A phenylalanine on a β-strand is the most distinctive residue of this site, offering an aromatic face just ahead of an acidic loop. The target is a type II toxin-antitoxin system RelE/ParE family toxin from Raoultibacter, possibly a single domain of it, and the binder is a helical minibinder of 84 residues. All structures and binding outcomes here come from computation, not experiment.

Target sequence: MTVVKRTGTFNENVLAKVDSIRVLNEIERKIILLETVPSLGANDLPASIQHRFGTNVRRIVCPPFLIIYEYFEDADVVIVYDLIHGRQAY

Starting binder: VSVSLEEIRAAMEAEDGDRIQELADRFAEAADEKYKHREDEIAEHAEALVRGLRRSRRRGRVSDDVWRLLDKVDRDEAELVALQ

Here is the predicted structure of the unmutated complex.
């Protein structure tokens, strides 16, 4: 299984922005899914996000949020960088 | 137990698997001490780099993902210096 790591920024933004148990559980389910399907997210992020995180980042939608992550296939690791509000990403 | 990113880059360019393994082990020790309490990206990038370097030795090649991780650690270190 692919190792999934979460940055401090991601963890802090979950704590600061997510106030619904339903949304929190959905975020956790998506993170767990990355252990088996790390290429799940789309890489169609706008230039502003790519400037911050690079051109290889992907996103998973957990309304109203996006989970921003990168998959390093040969290292067999996912790094989850951030949780951002979808309206702020586009 | 200091390892420069330039030493790692040179070993990757040479595809010198034994040297890559040696440097990965030394870097893992140095990175653990240097970044162990960081909440930023560099701790995660450094761990991923070590994992990628060790897997490169086992695979007999260095992939683009591992090169990208090296570049990310390099950029993260430059950013940390600028913040100090």
């Amino acid at each position: 299984m692919t190792v999934v790591k979460r940055t401090g920024t991601f963890n802090e933004n979950v704590l600061a922005k997510v106030d619904s148990i339903r949304v929190l559980n959905e975020i956790e389910r998506k993170i767990i899914l990355l252990e088996t399907v790390p290429s799940l997210g789309a890489n169609d992020l706008p230039a502003s996000i790519q400037h911050r995180f690079g051109t290889n980042v992907r996103r998973i939608v957990c309304p109203p949020f996006l989970i921003i992550y990168e998959y390093f296939e040969d290292a067999d690791v996912v790094i989850v960088y951030d949780l951002i509000h979808g309206r702020q990403a586009y | 137990v200091s390892v420069s990113l330039e030493e790692i880059r040179a070993a990757m360019e040479a595809e010198d698997g034994d040297r890559i393994q040696e440097l990965a082990d030394r870097f893992a020790e140095a990175a653990d001490e240097k970044y162990k309490h960081r909440e930023d990206e560099i701790a995660e990038h450094a761990e991923a780099l070590v994992r990628g370097l060790r897997r490169s030795r086992r695979r007999g090649r260095v992939s683009d993902d591992v090169w990208r991780l090296l570049d990310k650690v390099d950029r993260d270190e430059a950013e940390l210096v600028a913040l100090q």

That phenylalanine is the target's Phe72, and the binder's helix 4 covers it with Asp65, Arg68, Leu69 and Lys72. Helix 3 runs past the target's Tyr81, Ile79, Thr7 and Lys5 toward the loop containing Asp74 and Ala75. Substitutions always refer to the binder. Each mutant is compared with the reference, the best design so far, which at first is the starting binder.

H45S + R51L + R68M is expected to reduce affinity sharply. In the reference, His45 hydrogen-bonds to the target's Tyr81, Arg51 pairs with its Asp76, and Arg68 with its Glu70. Serine is much shorter than histidine, and leucine and methionine carry no charge. The mutant has no reliable docking arrangement, and the blame cannot be divided among the substitutions.

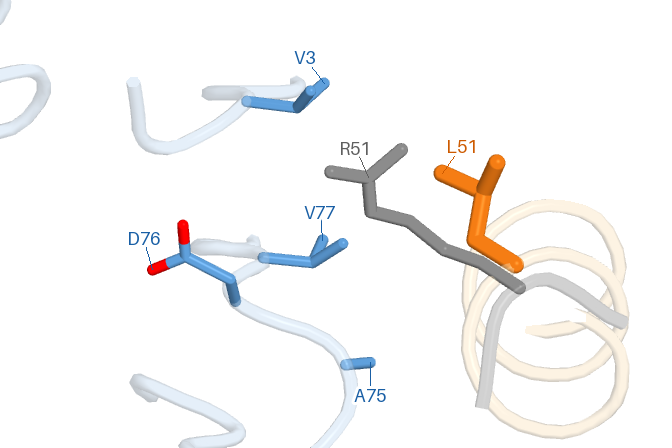
R51L beside target Val3, Ala75, Asp76 and Val77, with the old side chain gray, the new one orange and target residues blue. Dashes in these pictures mark polar contacts in a single prediction; only those that persist from model to model count as bonds in the text.

D32K + E44W is computed to be favorable and becomes the reference. The binder's Trp44 lies against the target's Lys5, Thr7 and Ile79, as glutamate did, and adds a hydrogen bond to the backbone of Arg6. A larger, less polar side chain plausibly suits this partly hydrophobic patch, even though the binder's Arg51 loses its salt bridge. Position 32 makes no lasting contact, but its charge reversal may also contribute.

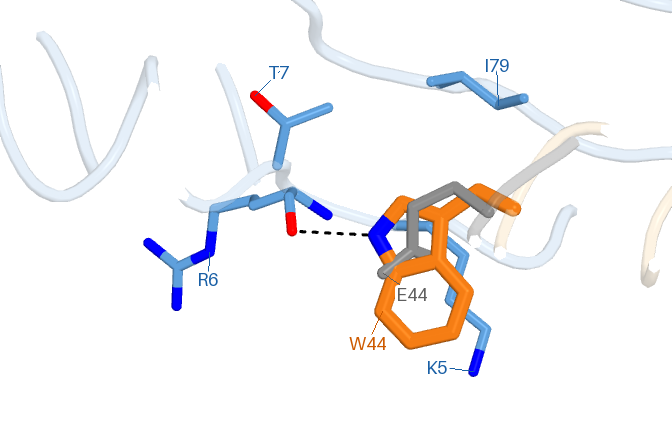
E44W with target Lys5, Arg6, Thr7 and Ile79.

A48R + D65S is computed to be strongly unfavorable, and no dependable pose emerges. The binder's Ala48 rests on the target's Val77, where arginine may be hard to accommodate. Asp65 lies against the target's Phe72 and hydrogen-bonds to the backbone of Glu73 and Asp74. Serine relieves the close approach of like charges but may be too short to keep those bonds.

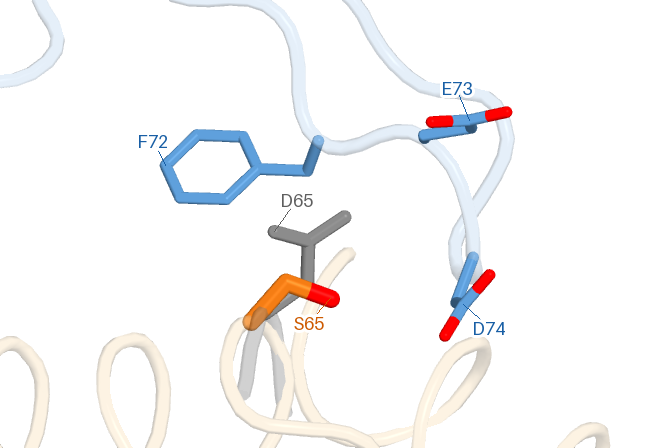
D65S laid onto the earlier pose, with target Phe72, Glu73 and Asp74.

A large loss of affinity is expected for H45Y + R75P, which cannot be placed on the target with confidence. Tyrosine may be too long to reproduce the bond between the binder's His45 and the target's Tyr81. The binder's Arg75 has no stable contact, but proline there probably disrupts helix 4.

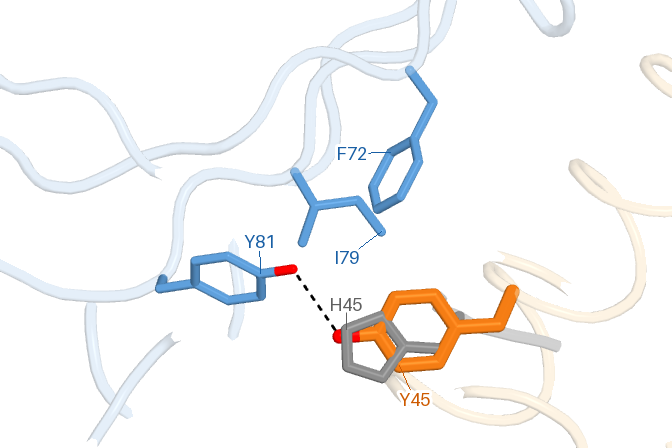
H45Y near target Phe72, Ile79 and Tyr81.

R55H + K72T is also expected to reduce affinity greatly. The binder's Lys72 forms a salt bridge with the target's Glu70, hydrogen-bonds to the backbone of Phe53 and lies across Phe72. Threonine, short and uncharged, keeps none of this, which is the likeliest cause. At binder position 55, histidine touches the target's Asp74 where arginine touched Ala75.

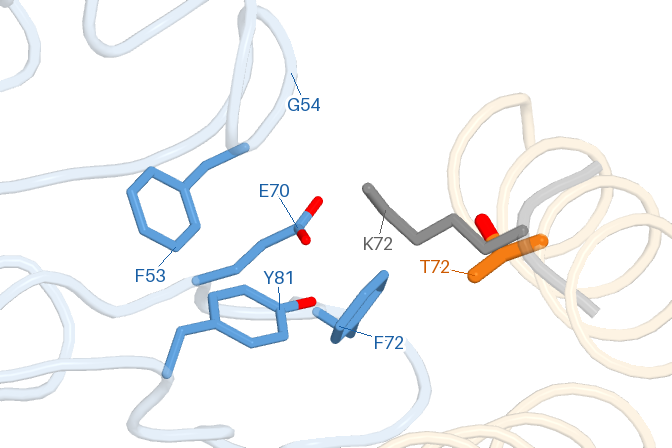
K72T with target Phe53, Glu70 and Phe72.

A48M + R75F is computed to be unfavorable. The binder's Met48 reaches beyond the target's Val77 to Phe72 and Ala75, while Phe75 makes no lasting contact. However, the binder's Trp44 and Arg51 lose their bonds to the target backbone, and Glu47 loses its salt bridge to the target's Lys5. The added bulk may nudge helix 3 out of place.

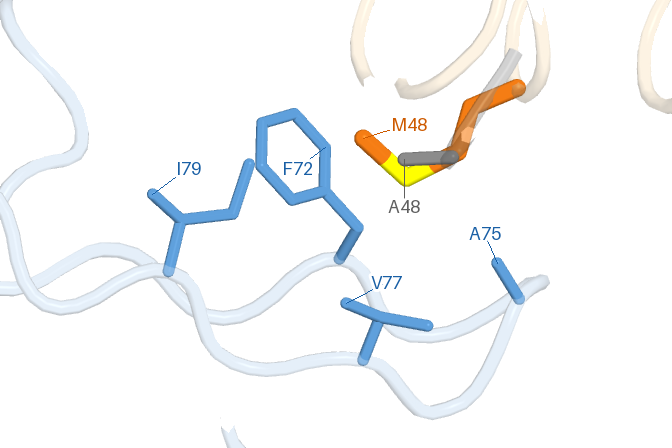
A48M among target Phe72, Ala75, Val77 and Ile79.

W44L + R54Y is expected to enhance affinity, and both substitutions are carried forward. The binder's Leu44 gives up the backbone hydrogen bond but still covers the target's Lys5, Thr7 and Ile79. Elsewhere, the binder's Glu39 settles against the target's Gly8, Arg51 regains its bridge to Asp76, and Arg61 gains one to Asp74. The compact leucine may let the helix seat better, although an indirect effect of Tyr54, which has no steady contact, is possible.

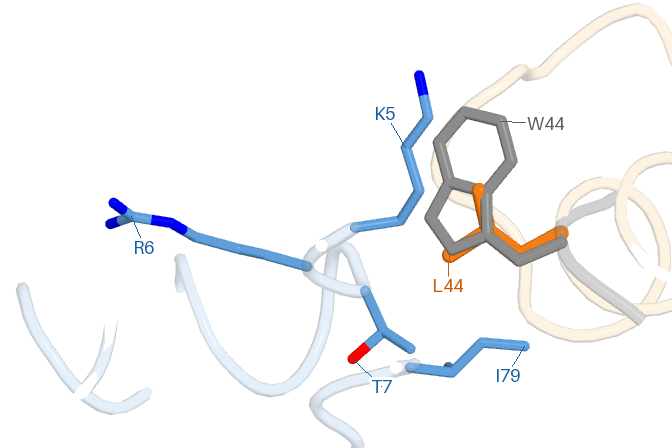
W44L with target Lys5, Arg6, Thr7 and Ile79.

R68S + K72F is computed to be highly unfavorable, leaving no credible pose. It removes both binder charges that pair with the target's Glu70, along with their hydrogen bonds to the backbone of Tyr71 and Phe53. An aromatic ring near the target's Phe72 appears to be no replacement for this polar network.

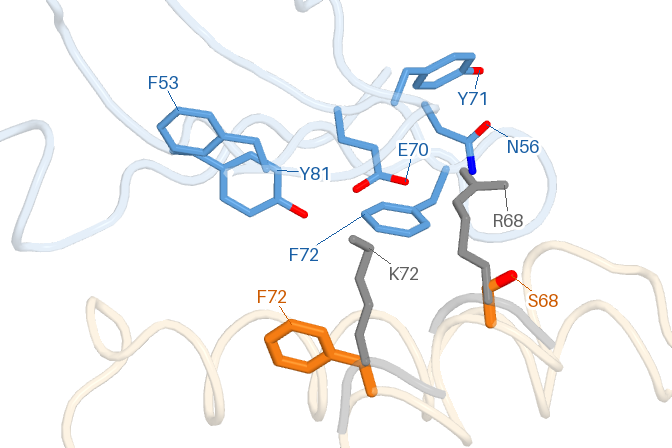
R68S + K72F with target Phe53, Asn56, Glu70, Tyr71 and Phe72.

For D65N + E79A, affinity is expected to fall steeply, and the docking becomes uncertain. The binder's Asp65 now hydrogen-bonds to the target backbone at Glu73, Asp74 and Ala75. Asparagine has nearly the same shape but trades an acceptor oxygen for a donor, which would fit poorly against backbone NH groups. The binder's Glu79 has no steady contact, though its replacement may matter indirectly.

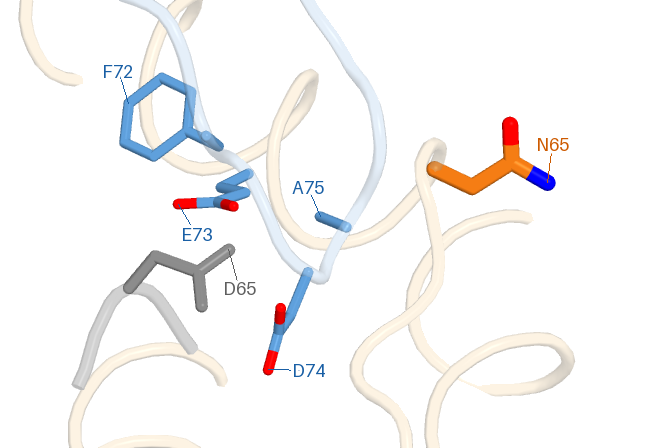
D65N laid onto the earlier pose, with target Phe72, Glu73, Asp74 and Ala75.

R51F + D65K is computed to be very unfavorable and yields no trustworthy complex. Lysine looks like a natural partner for the target's acidic loop, but it cannot accept hydrogen bonds from the backbone. Phenylalanine meanwhile cannot make the bonds that the binder's Arg51 forms with the target's Ala75 and Asp76.

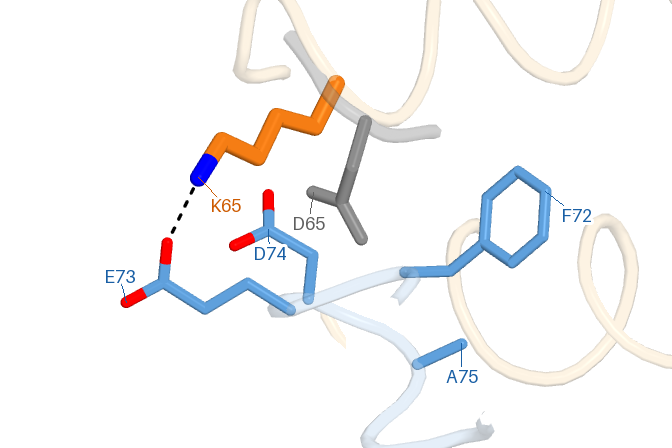
D65K beside target Phe72, Glu73, Asp74 and Ala75.

R68T + L69F is expected to reduce affinity severely, again without a well-defined pose. The binder's Arg68 lies along the target's Asn56 and Phe72 while bonding to Glu70 and Tyr71, and threonine has neither the length nor the charge for that. Enlarging the binder's Leu69 may also crowd the target's Phe72.

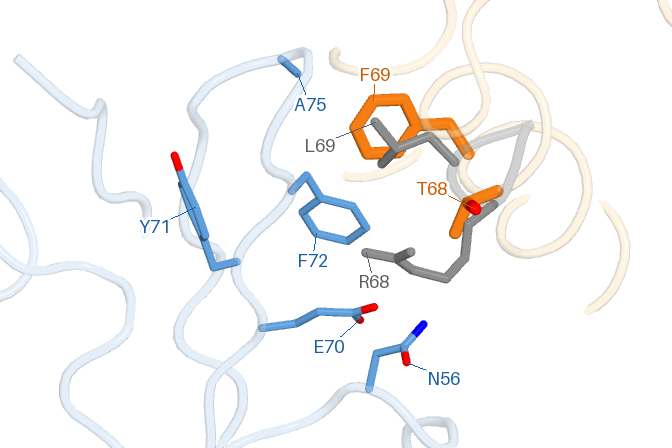
R68T + L69F with target Asn56, Glu70, Tyr71 and Phe72.

L44E + D76I is computed to be strongly unfavorable. Glutamate at binder position 44 still touches the target's Lys5 and Ile79 but lets go of Thr7. The binder's Glu39 also parts from the target's Gly8, and Arg61 from Asp74. This fits a preference for a nonpolar residue at 44, although Ile76, which makes no lasting contact, may share the cost.

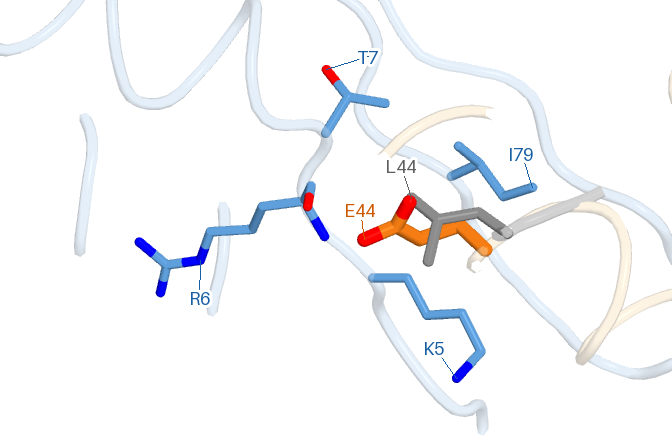
L44E with target Lys5, Arg6, Thr7 and Ile79.

A large drop in affinity is expected from L44W + K72T. Tryptophan recovers its hydrogen bond to the target's Arg6 backbone but loses Thr7, and the binder's His45 no longer rests against the target's Tyr81. Threonine at binder position 72 once more abandons the target's Glu70, Phe53 and Phe72.

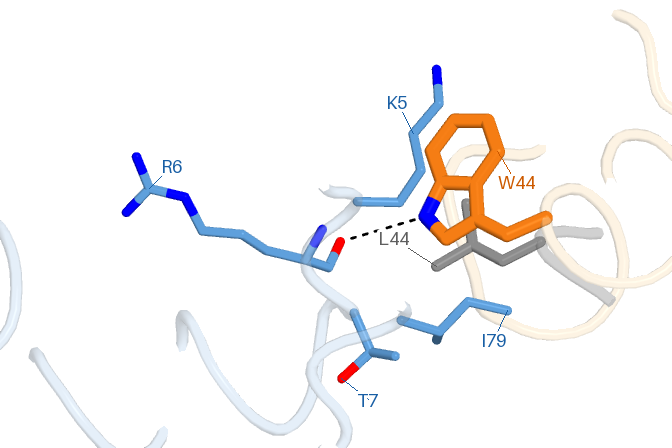
L44W with target Lys5, Arg6, Thr7 and Ile79.

L44W + R61K is computed to be unfavorable, though less so. The binder's Lys61 fails to keep the salt bridge to the target's Asp74. As in the preceding mutant, tryptophan comes with looser contacts at the target's Gly8, Tyr81 and Asp76. Because both mutants carry L44W, the comparison suggests that K72T costs more than R61K.

Before that comparison in the series comes R55L + D65Y, which is expected to reduce affinity drastically and has no convincing pose. Leucine cannot make the hydrogen bond from the binder's Arg55 to the backbone of the target's Asp74. Tyrosine is probably too bulky for the niche that the binder's Asp65 fills beside the same loop.

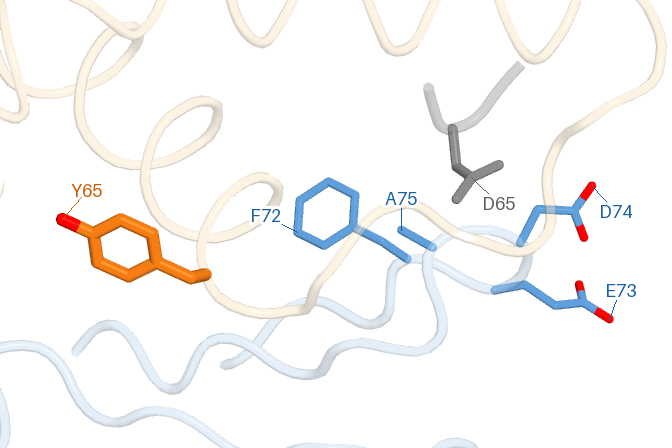
D65Y laid onto the earlier pose, with target Phe72, Glu73, Asp74 and Ala75.

In L44W + R61K itself, computed to be unfavorable, the binder's Trp44 covers the target's Lys5, Thr7 and Ile79 and bonds to the Arg6 backbone. Its local contacts thus look at least as good as leucine's, so any cost of the larger ring probably lies in how the rest of the binder sits.

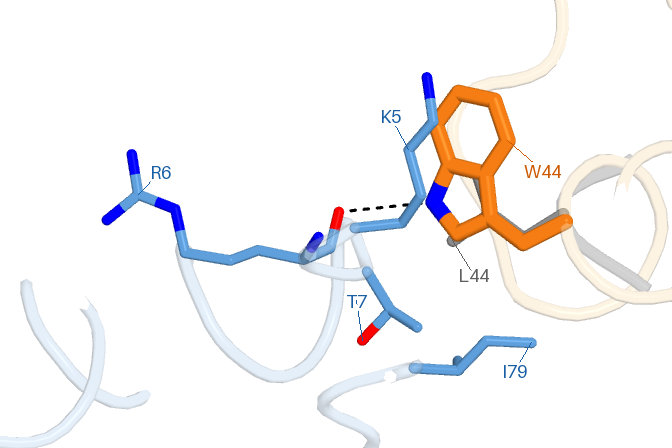
L44W beside target Lys5, Arg6, Thr7 and Ile79.

R51F + G52R is computed to be highly unfavorable, and the binder docks differently. Its Phe51 lies against the target's Phe72, Ala75, Val77 and Ile79. Its Arg52, replacing a glycine that only grazed Ala75, reaches the target's Phe53, Glu70, Phe72 and Tyr81. These contacts look attractive, but they belong to another arrangement and apparently do not repay the loss of the original one.

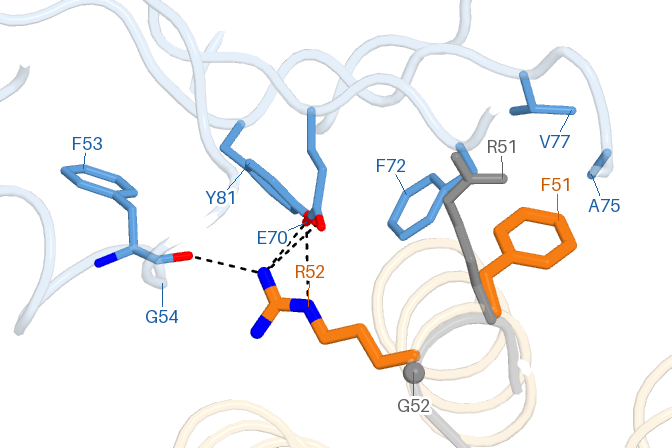
R51F + G52R, with the old binder laid onto the new pose, among target Phe53, Glu70, Phe72, Val77 and Tyr81.

E47D + R55M + D76N is expected to enhance affinity and becomes the reference. The binder's Met55 lies against the target's Asp74, giving up arginine's backbone bond. Asp47 loses the salt bridge to the target's Lys5, and Asn76 has no steady contact. The binder's Arg51 and Arg61 lose their salt bridges too. The contacts do not explain the gain, and no one substitution can be credited.

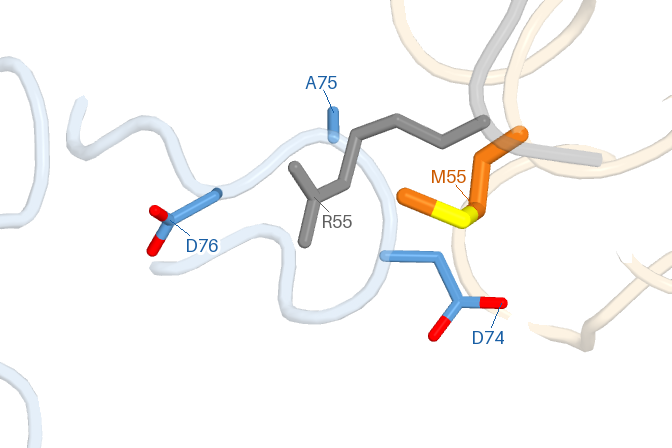
R55M with target Asp74, Ala75 and Asp76.

E39W + G52V + V66R is computed to be very unfavorable. The backbone hydrogen bond from binder position 39 to the target's Gly8 disappears, and neither Trp39 nor Arg66 finds a lasting partner. The binder's Val52 presses on the target's Asp74 and Ala75, while its Met55 leaves Asp74 and its Asp65 leaves Phe72. Valine may act as a wedge where glycine allowed a close approach.

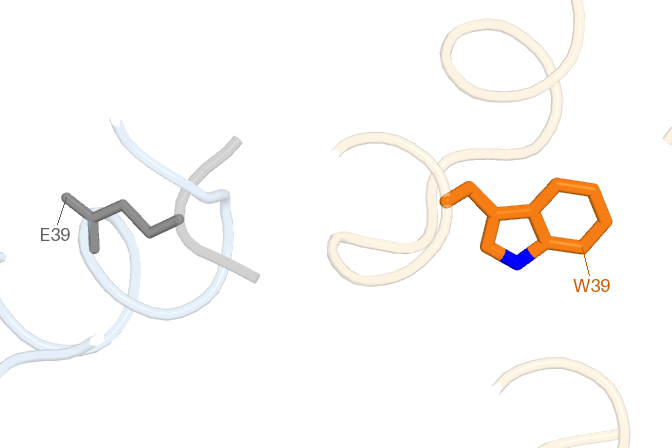
E39W, with the old binder laid onto the new pose and no target residue near enough to be drawn.

E41D + L69V is expected to reduce affinity greatly, although each side chain shrinks by only one carbon. The binder's Asp41 still touches the target's Tyr81 but loses glutamate's salt bridge to the target's Arg52. Val69 remains on the target's Phe72, yet the binder's Asp65 slips off that ring and Arg51 loses its bond to the Ala75 backbone. Reach seems to matter at one or both positions.

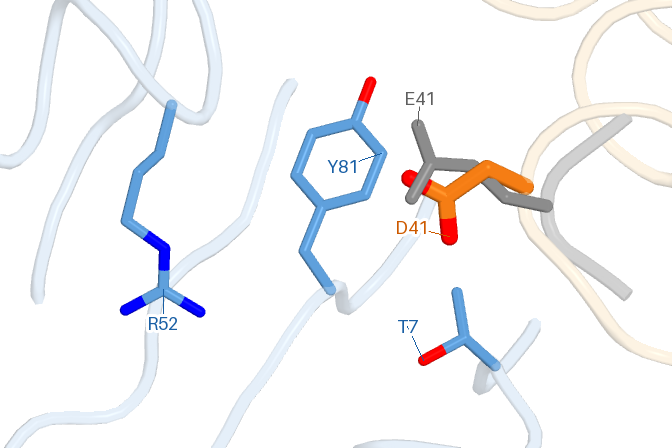
E41D with target Thr7, Arg52 and Tyr81.

The best design overall is therefore the reference made by E47D + R55M + D76N. Relative to the start it carries D32K + E44L + E47D + R54Y + R55M + D76N, and it is computed to be far more favorable, with a confidently modelled interface.

Final binder: VSVSLEEIRAAMEAEDGDRIQELADRFAEAAKEKYKHREDEIALHADALVRGLYMSRRRGRVSDDVWRLLDKVDRNEAELVALQ

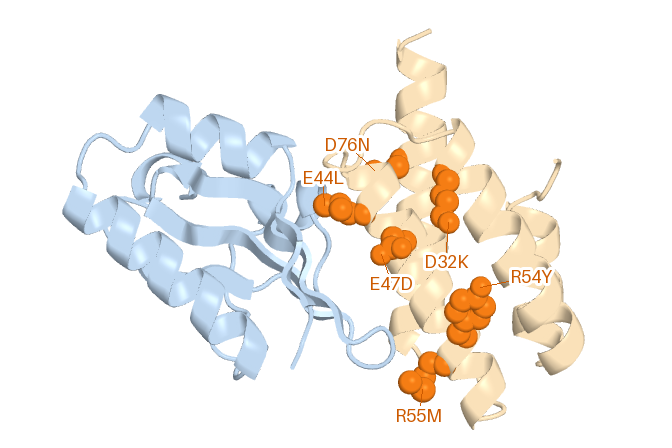
The final complex, with the target pale blue, the binder pale orange and side chains that differ from the start as orange spheres.

The predictions favor a binder that covers the target's Phe72 and secures the polar groups around it. On helix 4, that means long cationic side chains, Arg68 and Lys72, for the target's Glu70 and nearby backbone, with Leu69 on the ring. It also means a short carboxylate, Asp65, for the backbone of the target's Glu73 to Ala75, despite that loop's negative charge. Every mutant that alters one of these positions is computed to be much worse, though always with another substitution present.

On helix 3, the predictions favor leucine at 44 for the target's Lys5, Thr7 and Ile79, histidine at 45 for Tyr81, and a glutamate at 41 long enough to reach the target's Arg52. Arginine at 51 suits the backbone of the target's Ala75, while the binder's Met55, Arg59 and Ser63 attend to Asp74. The salt bridges made by the binder's Glu47 and Arg61 appear dispensable. The things to avoid are bulk at binder positions 48 and 52, proline within helix 4, and trading the bonds to the target's Glu70 and backbone for extra hydrophobic contact.